# Designing a minibinder against GTPase Obg

A helical phenylalanine sits in the middle of this site on GTPase Obg, with leucine and tyrosine beside it and strands and loops nearby. The binder is an 87-residue helical protein that meets the site mainly through its first and fourth helices. Every structure here is computed, and every statement about binding is inferred from those models, with nothing measured.

Target sequence: MSFIDEAKVFVKGGNGGNGCVSFRREKYIEFGGPDGGNGGDGGSVILEASSAVNTLLFFRYHQHLRAENGKSGSGKKKSGASGRDLVIKVPIGTQVFDSPGGSLIADLSTVGQRYVVASGGKGGVGNAQYKSSTNRAPVYYTLGAVEEEFPIFMQLKVLSDIGIIGMPNAGKSSLLSRCTMSKTKVADYPFTTLEPHLGVARINEYDLILADIPGLIENANEGAGLGHKFLKHIERCSLLLHLIDGSTEDIVGAYKLVSRELAMYSKELSEKREVIVLNKCDMITEEEIVQKKHLLEDYSNKTVVTLSLDDPLNPLLVMLYEMLQKDDIEEESKKFDPFLHVGYNKKKTPKI

Starting binder: MDFERFVERVFRRLDRMSAEERYEYMRRVFERAAEIYAGRDDSEFDAIRRQFYSSEQEDARLQYFFMMLEAAYRNGLLEELERAVRQ

The two are predicted to dock like this:
């Protein structure tokens, strides 16, 4: 299945309808009073975040989004109908940009959140509205506003708690499959084209969302790696879980290779908190486990956990959950507000 | 079946149709899908179908049609749906 994380689309608000120039026809009167109505407003193009949409793939096949034009005014003071708005659904976590690498113009992160991406043009004014004591038969009217089509760029961010990294044979797919078996309700999590790379683990009453990052190295032979595109989606994860095949002779070399590739792609991801998993420990001796664990700890100065095929996952998942809670507390502490004291409120701070 | 190749073919076919012909084609496929889903109690399909019929804008209808094809693919029903439509 192809993975689509970005889309370019062209958006256009509807044109306003023109105002009308018209006069009542009356028997025996050459010119009746003005009766031209206004044009209707054009419709707008609106993006809406929806849990029912999991991918930007649709926009590969339908790239032009145009709202309905307003209708022109007519005689007898009839206003033109306004054009209908076009509401298009996007996945939750869709970010909208004005150009590649440009300014963020919307972050659609909440169900039902809307953004007007292209406004409709204002309808024109008919001659009936220009009637005055000094001009009782005006021939003036205005045109509806014409709206231009322009590109926008959308990028889907996958909101995950934990990013799983490692060499292709490190056991990432096996771990994710074991986590998937703990899902209780798939309908509560939006389906994405990323589903083969996502797992949901239940700890007490919390859902931990894990993302398998298809190996950066797996796609090196094919040029543009799928893993690099996927990395754009998980840059917002809170914690990295780095799996290393415990049977690998050069355990530190395997760690370095993946860490180097991650750092080349994203400095932000390479700086995230990381837990190392020495995997497949059922395939090596306990002496090898201790040696390799110490080598990784000494080199990385990070937490190293050992895992065998038959080990229960719950202790690992609980540890990861607790680390995520600890990080949240530390981030809130770093955002300390010196005006936030017991009984103190920013709105109530007196200025005497 | 390759989902992207299938969708590309369907959308190329839709591009050659008038707006009225596109609506009738999509409606027919939706109703065929409803027959395939009969007795499955699929709230996702039912929601997509309701939104398709409540939409008055063609671009919105096209999106719900795409969402239905994607859901059928995820449920392993795309080949059955394609066969039924070709009749």
């Amino acid at each position: 299945m192809s993975f689509i994380d970005e889309a370019k689309v062209f958006v256009k608000g509807g044109n306003g309808g023109n105002g009308c120039v018209s006069f009542r026809r009356e028997k025996y009167i050459e010119f009746g009073g003005p009766d031209g109505g206004n044009g209707g407003d054009g419709g707008s193009v609106i993006l809406e975040a929806s849990s029912a949409v999991n991918t930007l793939l649709f926009f590969r096949y339908h790239q032009h989004l145009r709202a309905e034009n307003g209708k022109s005014g007519s005689g007898k003071k009839k206003s033109g109908a306004s054009g209908r708005d076009l509401v298009i659904k996007v996945p939750i976590g869709t970010q909208v940009f004005d150009s590649p690498g440009g300014s963020l113009i919307a972050d659609l992160s909440t169900v039902g959140q809307r953004y007007v991406v292209a406004s409709g043009g204002k309808g024109g004014v008919g001659n009936a509205q220009y009637k005055s004591s000094t001009n009782r038969a005006p021939v003036y009217y205005t045109l509806g506003a014409v709206e231009e089509e322009f590109p926008i760029f959308m990028q889907l961010k996958v909101l995950s708690d934990i990013g799983i990294i490692g060499m292709p044979n490190a056991g990432k797919s096996s771990l994710l499959s074991r986590c998937t078996m703990s899902k209780t309700k798939v309908a509560d999590y939006p389906f994405t084209t990323l589903e083969p790379h996502l797992g949901v683990a239940r700890i007490n009453e919390y859902d931990l969302i894990l993302a398998d990052i298809p190996g950066l190295i797996e796609n090196a032979n094919e040029g543009a790696g799928l893993g690099h595109k996927f990395l754009k989606h998980i840059e917002r994860c809170s914690l990295l879980l780095h799996l290393i095949d415990g049977s690998t002779e050069d355990i530190v070399g395997a760690y370095k290779l993946v860490s180097r590739e991650l750092a080349m792609y994203s400095k932000e991801l390479s700086e995230k908190r990381e837990v190392i998993v020495l995997n497949k420990c059922d395939m090596i001796t306990e002496e090898e486990i201790v040696q390799k664990k110490h080598l990784l700890e000494d080199y990385s100065n990070k937490t190293v956990v050992t895992l065998s095929l038959d080990d229960p996952l719950n202790p690992l998942l609980v540890m990861l959950y607790e680390m995520l809670q600890k990080d949240d507390i530390e981030e809130e502490s770093k955002k300390f507000d010196p005006f936030l004291h017991v009984g103190y409120n920013k709105k109530k701070t007196p200025k005497i | 079946m390759d989902f992207e190749r299938f969708v590309e073919r369907v959308f190329r076919r839709l591009d050659r149709m008038s707006a009225e012909e596109r609506y009738e084609y999509m409606r027919r496929v939706f109703e065929r899908a409803a027959e395939i889903y009969a007795g499955r109690d699929d709230s996702e399909f039912d929601a997509i179908r309701r939104q398709f019929y409540s939409s008055e804008q063609e671009d919105a209808r096209l999106q719900y049609f795409f969402m239905m094809l994607e859901a059928a693919y995820r449920n392993g029903l795309l080949e059955e749906l394609e066969r039924a439509v070709r009749q």

Each design makes one mutation in the parent, meaning the best binder so far, and is compared with it.

## Helix 1 and the middle of helix 4

Arg5Ser changes a helix 1 residue that makes no consistent contact with the target. For this variant, predicted affinity stays level with the parent, which is retained. Serine makes no lasting contact either, although binder Tyr73 gains a hydrogen bond to the backbone of target Met1. Position 5 seems to lie outside the working interface.

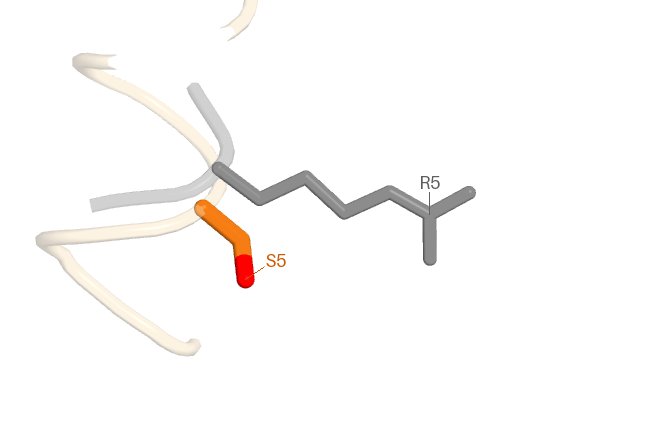
Arg5Ser has no target residue near enough to draw; in the close-ups, the old side chain is gray, the new one orange and target residues blue. The close-ups each come from a single predicted structure, whose polar contacts are dashed; the description keeps to bonds found in a majority of the models.

Gln63Glu alters a helix 4 residue that rests against target Phe58 and Lys89 and hydrogen bonds to the Lys89 backbone. The binder is now predicted to bind far less readily, and the mutation is dropped. The model finds no reliable placement for it. Glutamate has nearly the shape of glutamine, but it cannot donate a hydrogen bond, and its charge is probably costly to bury beside Phe58.

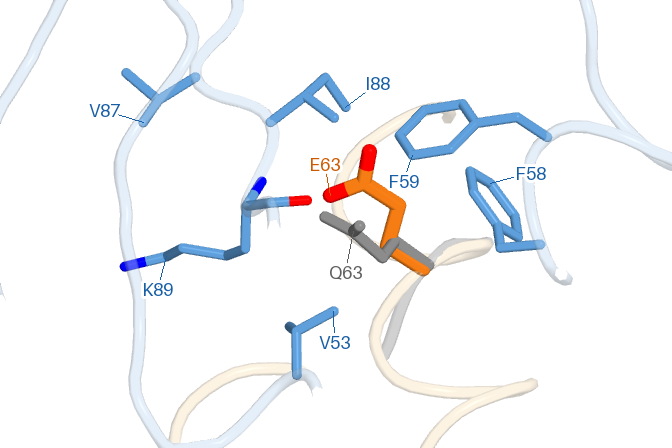
Gln63Glu, laid onto the parent's pose, with target Val53, Phe58, Phe59, Val87, Ile88 and Lys89.

Phe66Lys, one turn further along, replaces a ring lying against target Leu57 and Phe58. Carrying it, the modelled complex appears far less stable than the parent's, so phenylalanine stays. Again no trustworthy arrangement emerges. The likely cause is that a flexible, charged chain is a poor partner for two hydrophobic side chains.

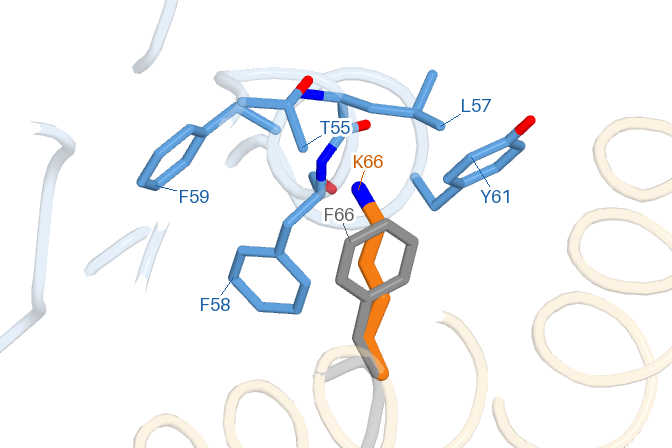
Phe66Lys, laid onto the parent's pose, with target Thr55, Leu57, Phe58, Phe59 and Tyr61.

## The contacts near the target's N-terminus

Glu4Ser removes a helix 1 glutamate that forms a salt bridge with target Arg60 and hydrogen bonds with target Ser2 and Tyr61. Per the model, it probably leaves recognition of the target intact, and the parent is unchanged. Serine only grazes target Ser2, Leu57 and Tyr61. Exposed polar contacts compete with water, which may explain why these can be lost so cheaply.

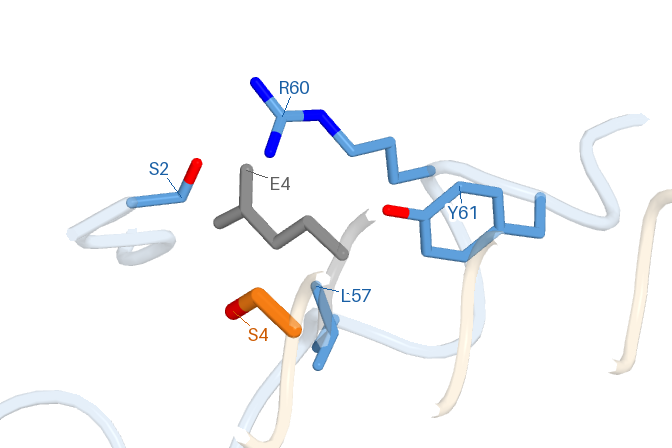
Glu4Ser with target Ser2, Leu57, Arg60 and Tyr61.

Tyr73Met changes a residue late in helix 4 that leans on target Met1. Relative to the parent, this design is predicted to bind about the same, and it is not adopted. Methionine holds no persistent contact, suggesting that the touch on the end of the target chain contributes little.

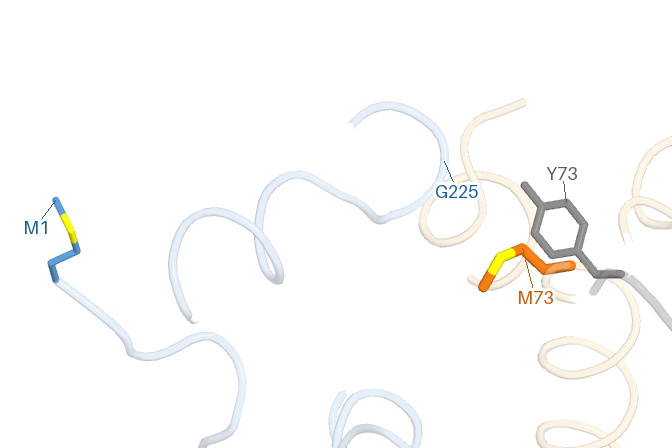
Tyr73Met with target Met1 and Gly225.

## Around target Phe58 and His62

Phe66Val puts a small, branched side chain in place of the ring that covers target Leu57 and Phe58. Predicted affinity falls relative to the parent, which stays in place. Valine still meets Phe58 but no longer reaches Leu57. Taken with the lysine design, this suggests that position 66 needs both hydrophobic character and size. Valine's weak helix preference may add to the cost.

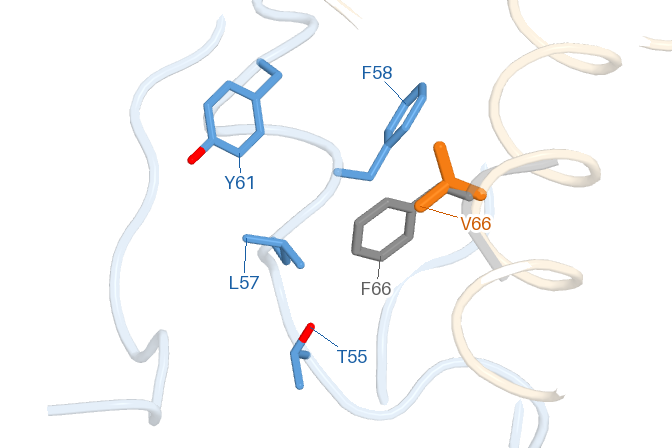
Phe66Val with target Thr55, Leu57, Phe58 and Tyr61.

Asp59Ala changes a residue early in helix 4 that hydrogen bonds to target His62 and sits against both it and target Leu86. The binder is now predicted to bind more readily, and this design becomes the parent. Alanine gives up the hydrogen bond while still touching both residues. Removing a carboxylate from beside a leucine plausibly saves more in desolvation than the bond was worth.

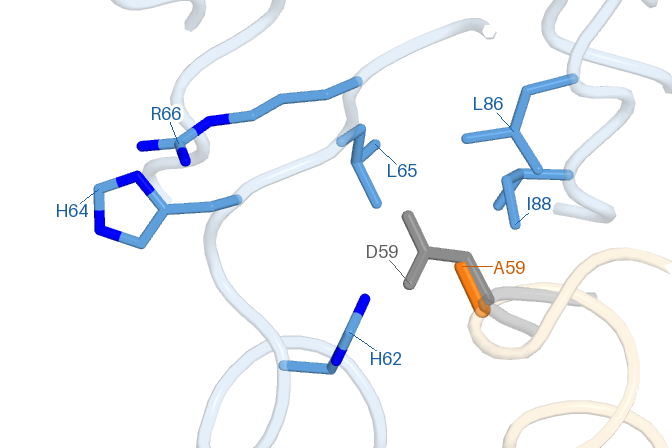
Asp59Ala with target His62, His64, Leu65, Arg66, Leu86 and Ile88.

Phe11Ser takes away a helix 1 ring that nestles against target Phe58 and Tyr61. With it, the modelled complex appears less stable than the parent's, and the mutation is set aside. Serine keeps Tyr61 and hydrogen bonds to target His62, but loses Phe58. Neighboring contacts also rearrange: binder Phe66 trades target Thr55 and Leu57 for His62, Val7 picks up Leu57, and Ala59 leaves His62. The new polar bond apparently cannot replace the aromatic packing.

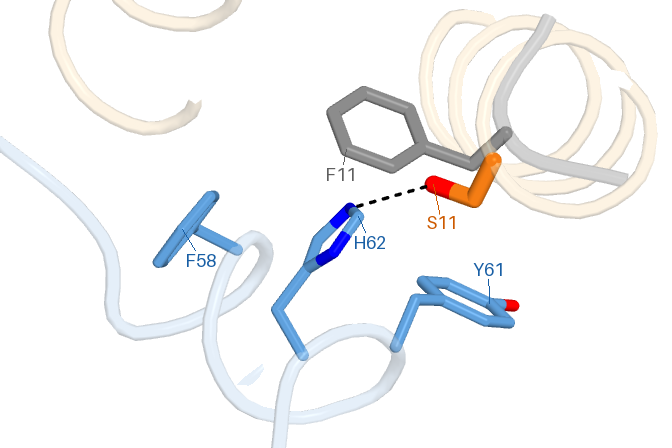
Phe11Ser with target Phe58, Tyr61 and His62.

## The strand at target Lys89 and the loop at Ala52

Tyr64Pro replaces a helix 4 tyrosine that lies along target Lys89. Per the model, it probably impairs recognition, so the parent stands. Proline has no regular contact with the target. Binder Leu62 gains target His62, but Phe3 and Glu4 lose target Leu57, and Gln57 loses target Leu86. Proline lacks the backbone NH that a helix relies on, so a distorted helix 4 could account for these scattered changes.

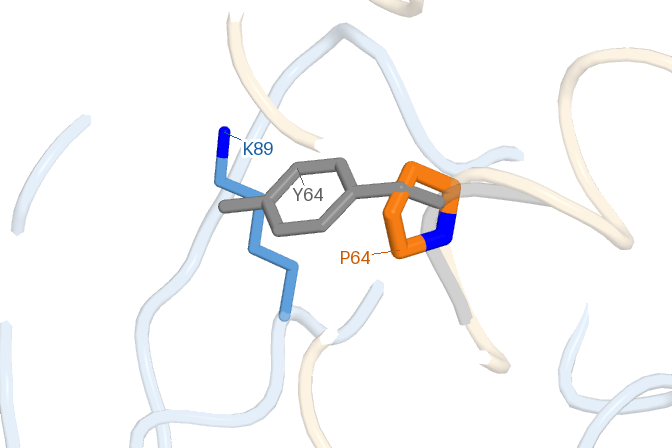
Tyr64Pro with target Lys89.

Gln63Trp enlarges a residue that, in this parent, touches target Phe58, Ile88 and Lys89 and hydrogen bonds to the Lys89 backbone. Relative to the parent, it is predicted to bind far worse and is discarded. The model cannot settle on a bound position. The indole is probably too bulky for this space and poorly shaped to reproduce the amide's bond.

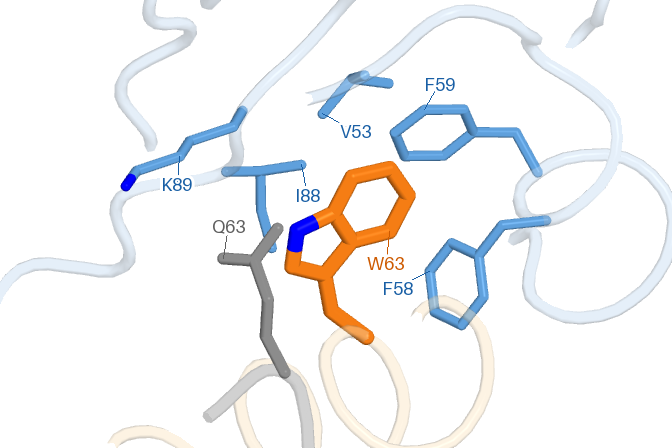
Gln63Trp, laid onto the parent's pose, with target Val53, Phe58, Phe59, Ile88 and Lys89.

Glu44Met changes a helix 3 residue that only brushes target Ala52. Predicted affinity stays level, and the mutation is not carried forward. Methionine does settle against Ala52, but a small hydrophobic contact at the rim seems to add little.

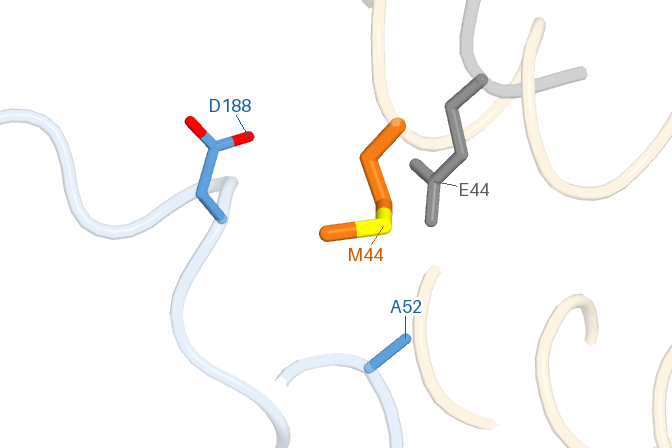
Glu44Met with target Ala52 and Asp188.

Tyr64Asp swaps the ring beside target Lys89 for a short acid. The binder is predicted to bind as before, and the parent is kept. Aspartate forms no stable contact, even with the lysine, while hydrogen bonds appear from binder Glu4 to target Ser2 and from binder Gln51 to target Lys89. The tyrosine contact therefore looks dispensable, which points to backbone strain as the trouble with proline.

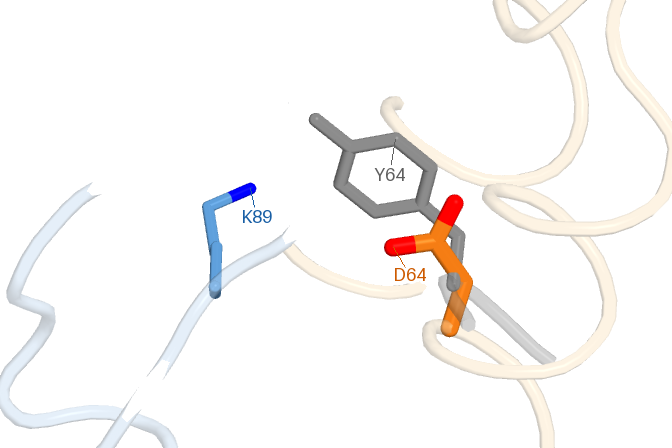
Tyr64Asp with target Lys89.

Gln63Asn shortens by one methylene the amide that touches target Phe58, Ile88 and Lys89 and bonds to the Lys89 backbone. Carrying it, the modelled complex appears more stable, and this design, Asp59Ala/Gln63Asn, becomes the parent. Asparagine keeps the backbone bond and the packing with Phe58 and Ile88, though not with Lys89. Elsewhere, binder Val7 gains target Leu57, Glu44 gains Ala52, and Phe66 gains Val53. The shorter amide may let the binder sit closer. With glutamate and tryptophan both faring badly, the position seems to favor a compact, neutral hydrogen bond donor.

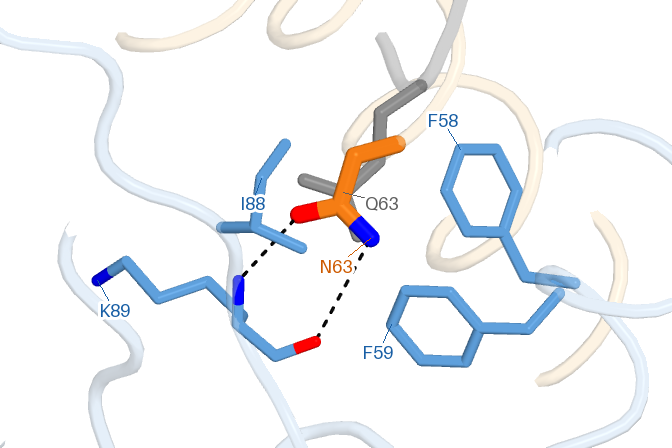
Gln63Asn with target Phe58, Phe59, Ile88 and Lys89.

## Along the length of helix 4

Leu62Val trims a binder leucine that presses on target Phe58. Per the model, it probably impairs recognition, and leucine is retained. Valine still touches Phe58 and adds target His62, while binder Glu70 gains a hydrogen bond to target Asn54. These contacts do not explain the decline; a looser fit or valine's lower helix propensity might.

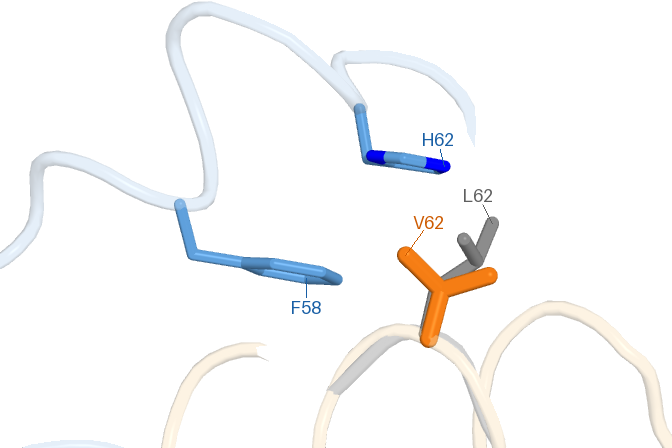
Leu62Val, with the parent laid onto the new pose, beside target Phe58 and His62.

Arg74Leu replaces an arginine at the far end of helix 4 that hydrogen bonds to the backbone of target Ala52. Relative to the parent, it is predicted to bind far worse, so arginine stays. Leucine makes no sustained contact, the binder shifts on the target, and binder Glu70 comes away from target Val53. The long, polar arginine may help position this end of the helix.

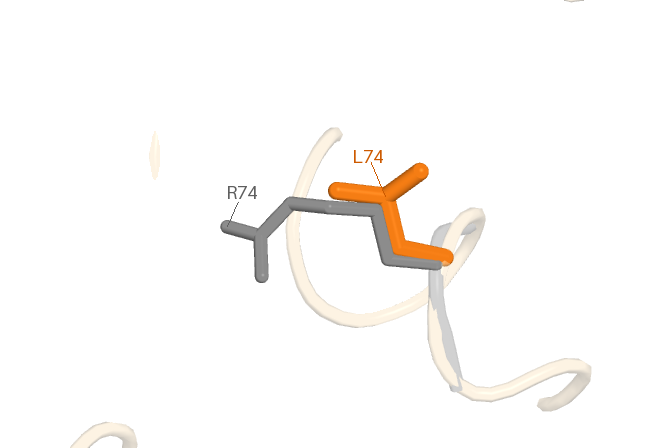
Arg74Leu, with the parent laid onto the new pose and no target residue near enough to draw.

Ala59Leu enlarges the binder residue that touches target His62 and Leu86. Predicted affinity stays level, and the parent keeps its alanine. Leucine holds both contacts and extends to target Phe58, Leu65 and Ile88. Binder Phe11 also gains target His62, and Gln57 gains Arg84, but Arg74 loses its bond to target Ala52. These changes may offset one another, or position 59 may simply need to be nonpolar. Since the Ala52 bond disappears here without a net penalty, its loss alone may not explain Arg74Leu.

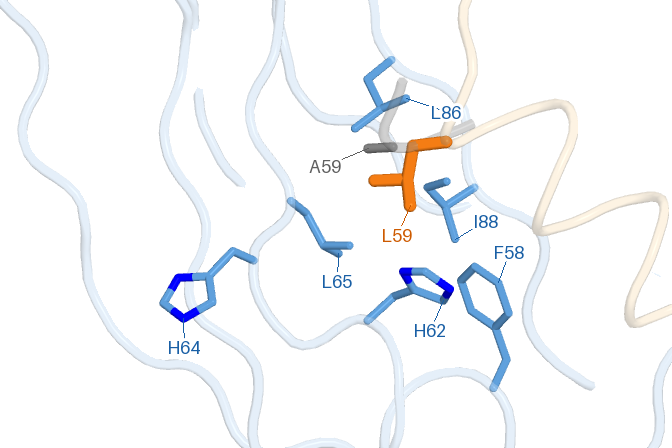
Ala59Leu with target Phe58, His62, His64, Leu65, Leu86 and Ile88.

## What the target wants from a binder

The best design is Asp59Ala/Gln63Asn. It is predicted to bind better than the starting binder, and its interface is modelled with confidence.

Final binder: MDFERFVERVFRRLDRMSAEERYEYMRRVFERAAEIYAGRDDSEFDAIRRQFYSSEQEAARLNYFFMMLEAAYRNGLLEELERAVRQ

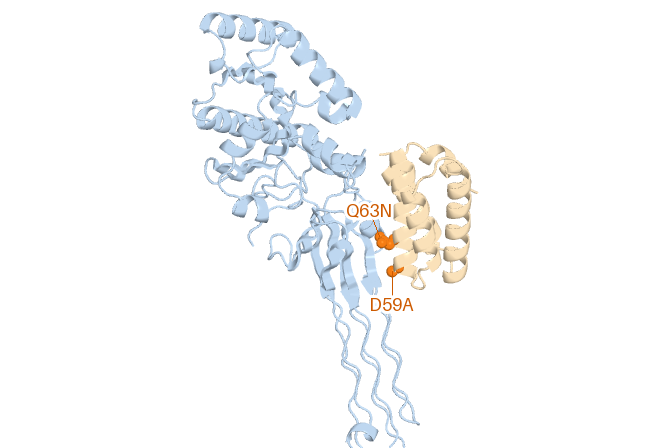
The final complex, with the target pale blue, the binder pale orange and the Asp59Ala/Gln63Asn side chains as orange spheres.

The predictions favor a hydrophobic cover over target Leu57, Phe58 and Tyr61, supplied by phenylalanines at binder positions 11 and 66 and leucine at 62. Beside it, they favor a compact neutral amide at binder position 63, bonded to the backbone of target Lys89, with asparagine ahead of glutamine. Binder position 59, facing target His62 and Leu86, does better with a nonpolar side chain than with aspartate, and alanine is enough. Arginine is worth keeping at binder position 74, near the target's Ala52 loop, although the reason is less certain.

Binder positions 4, 5, 44 and 73 tolerate the mutations tried, as 64 tolerates aspartate, with no clear predicted gain. The models argue against smaller side chains at 11, 62 and 66, charge at 63 or 66, a bulky ring at 63, leucine at 74, and proline at 64 within helix 4.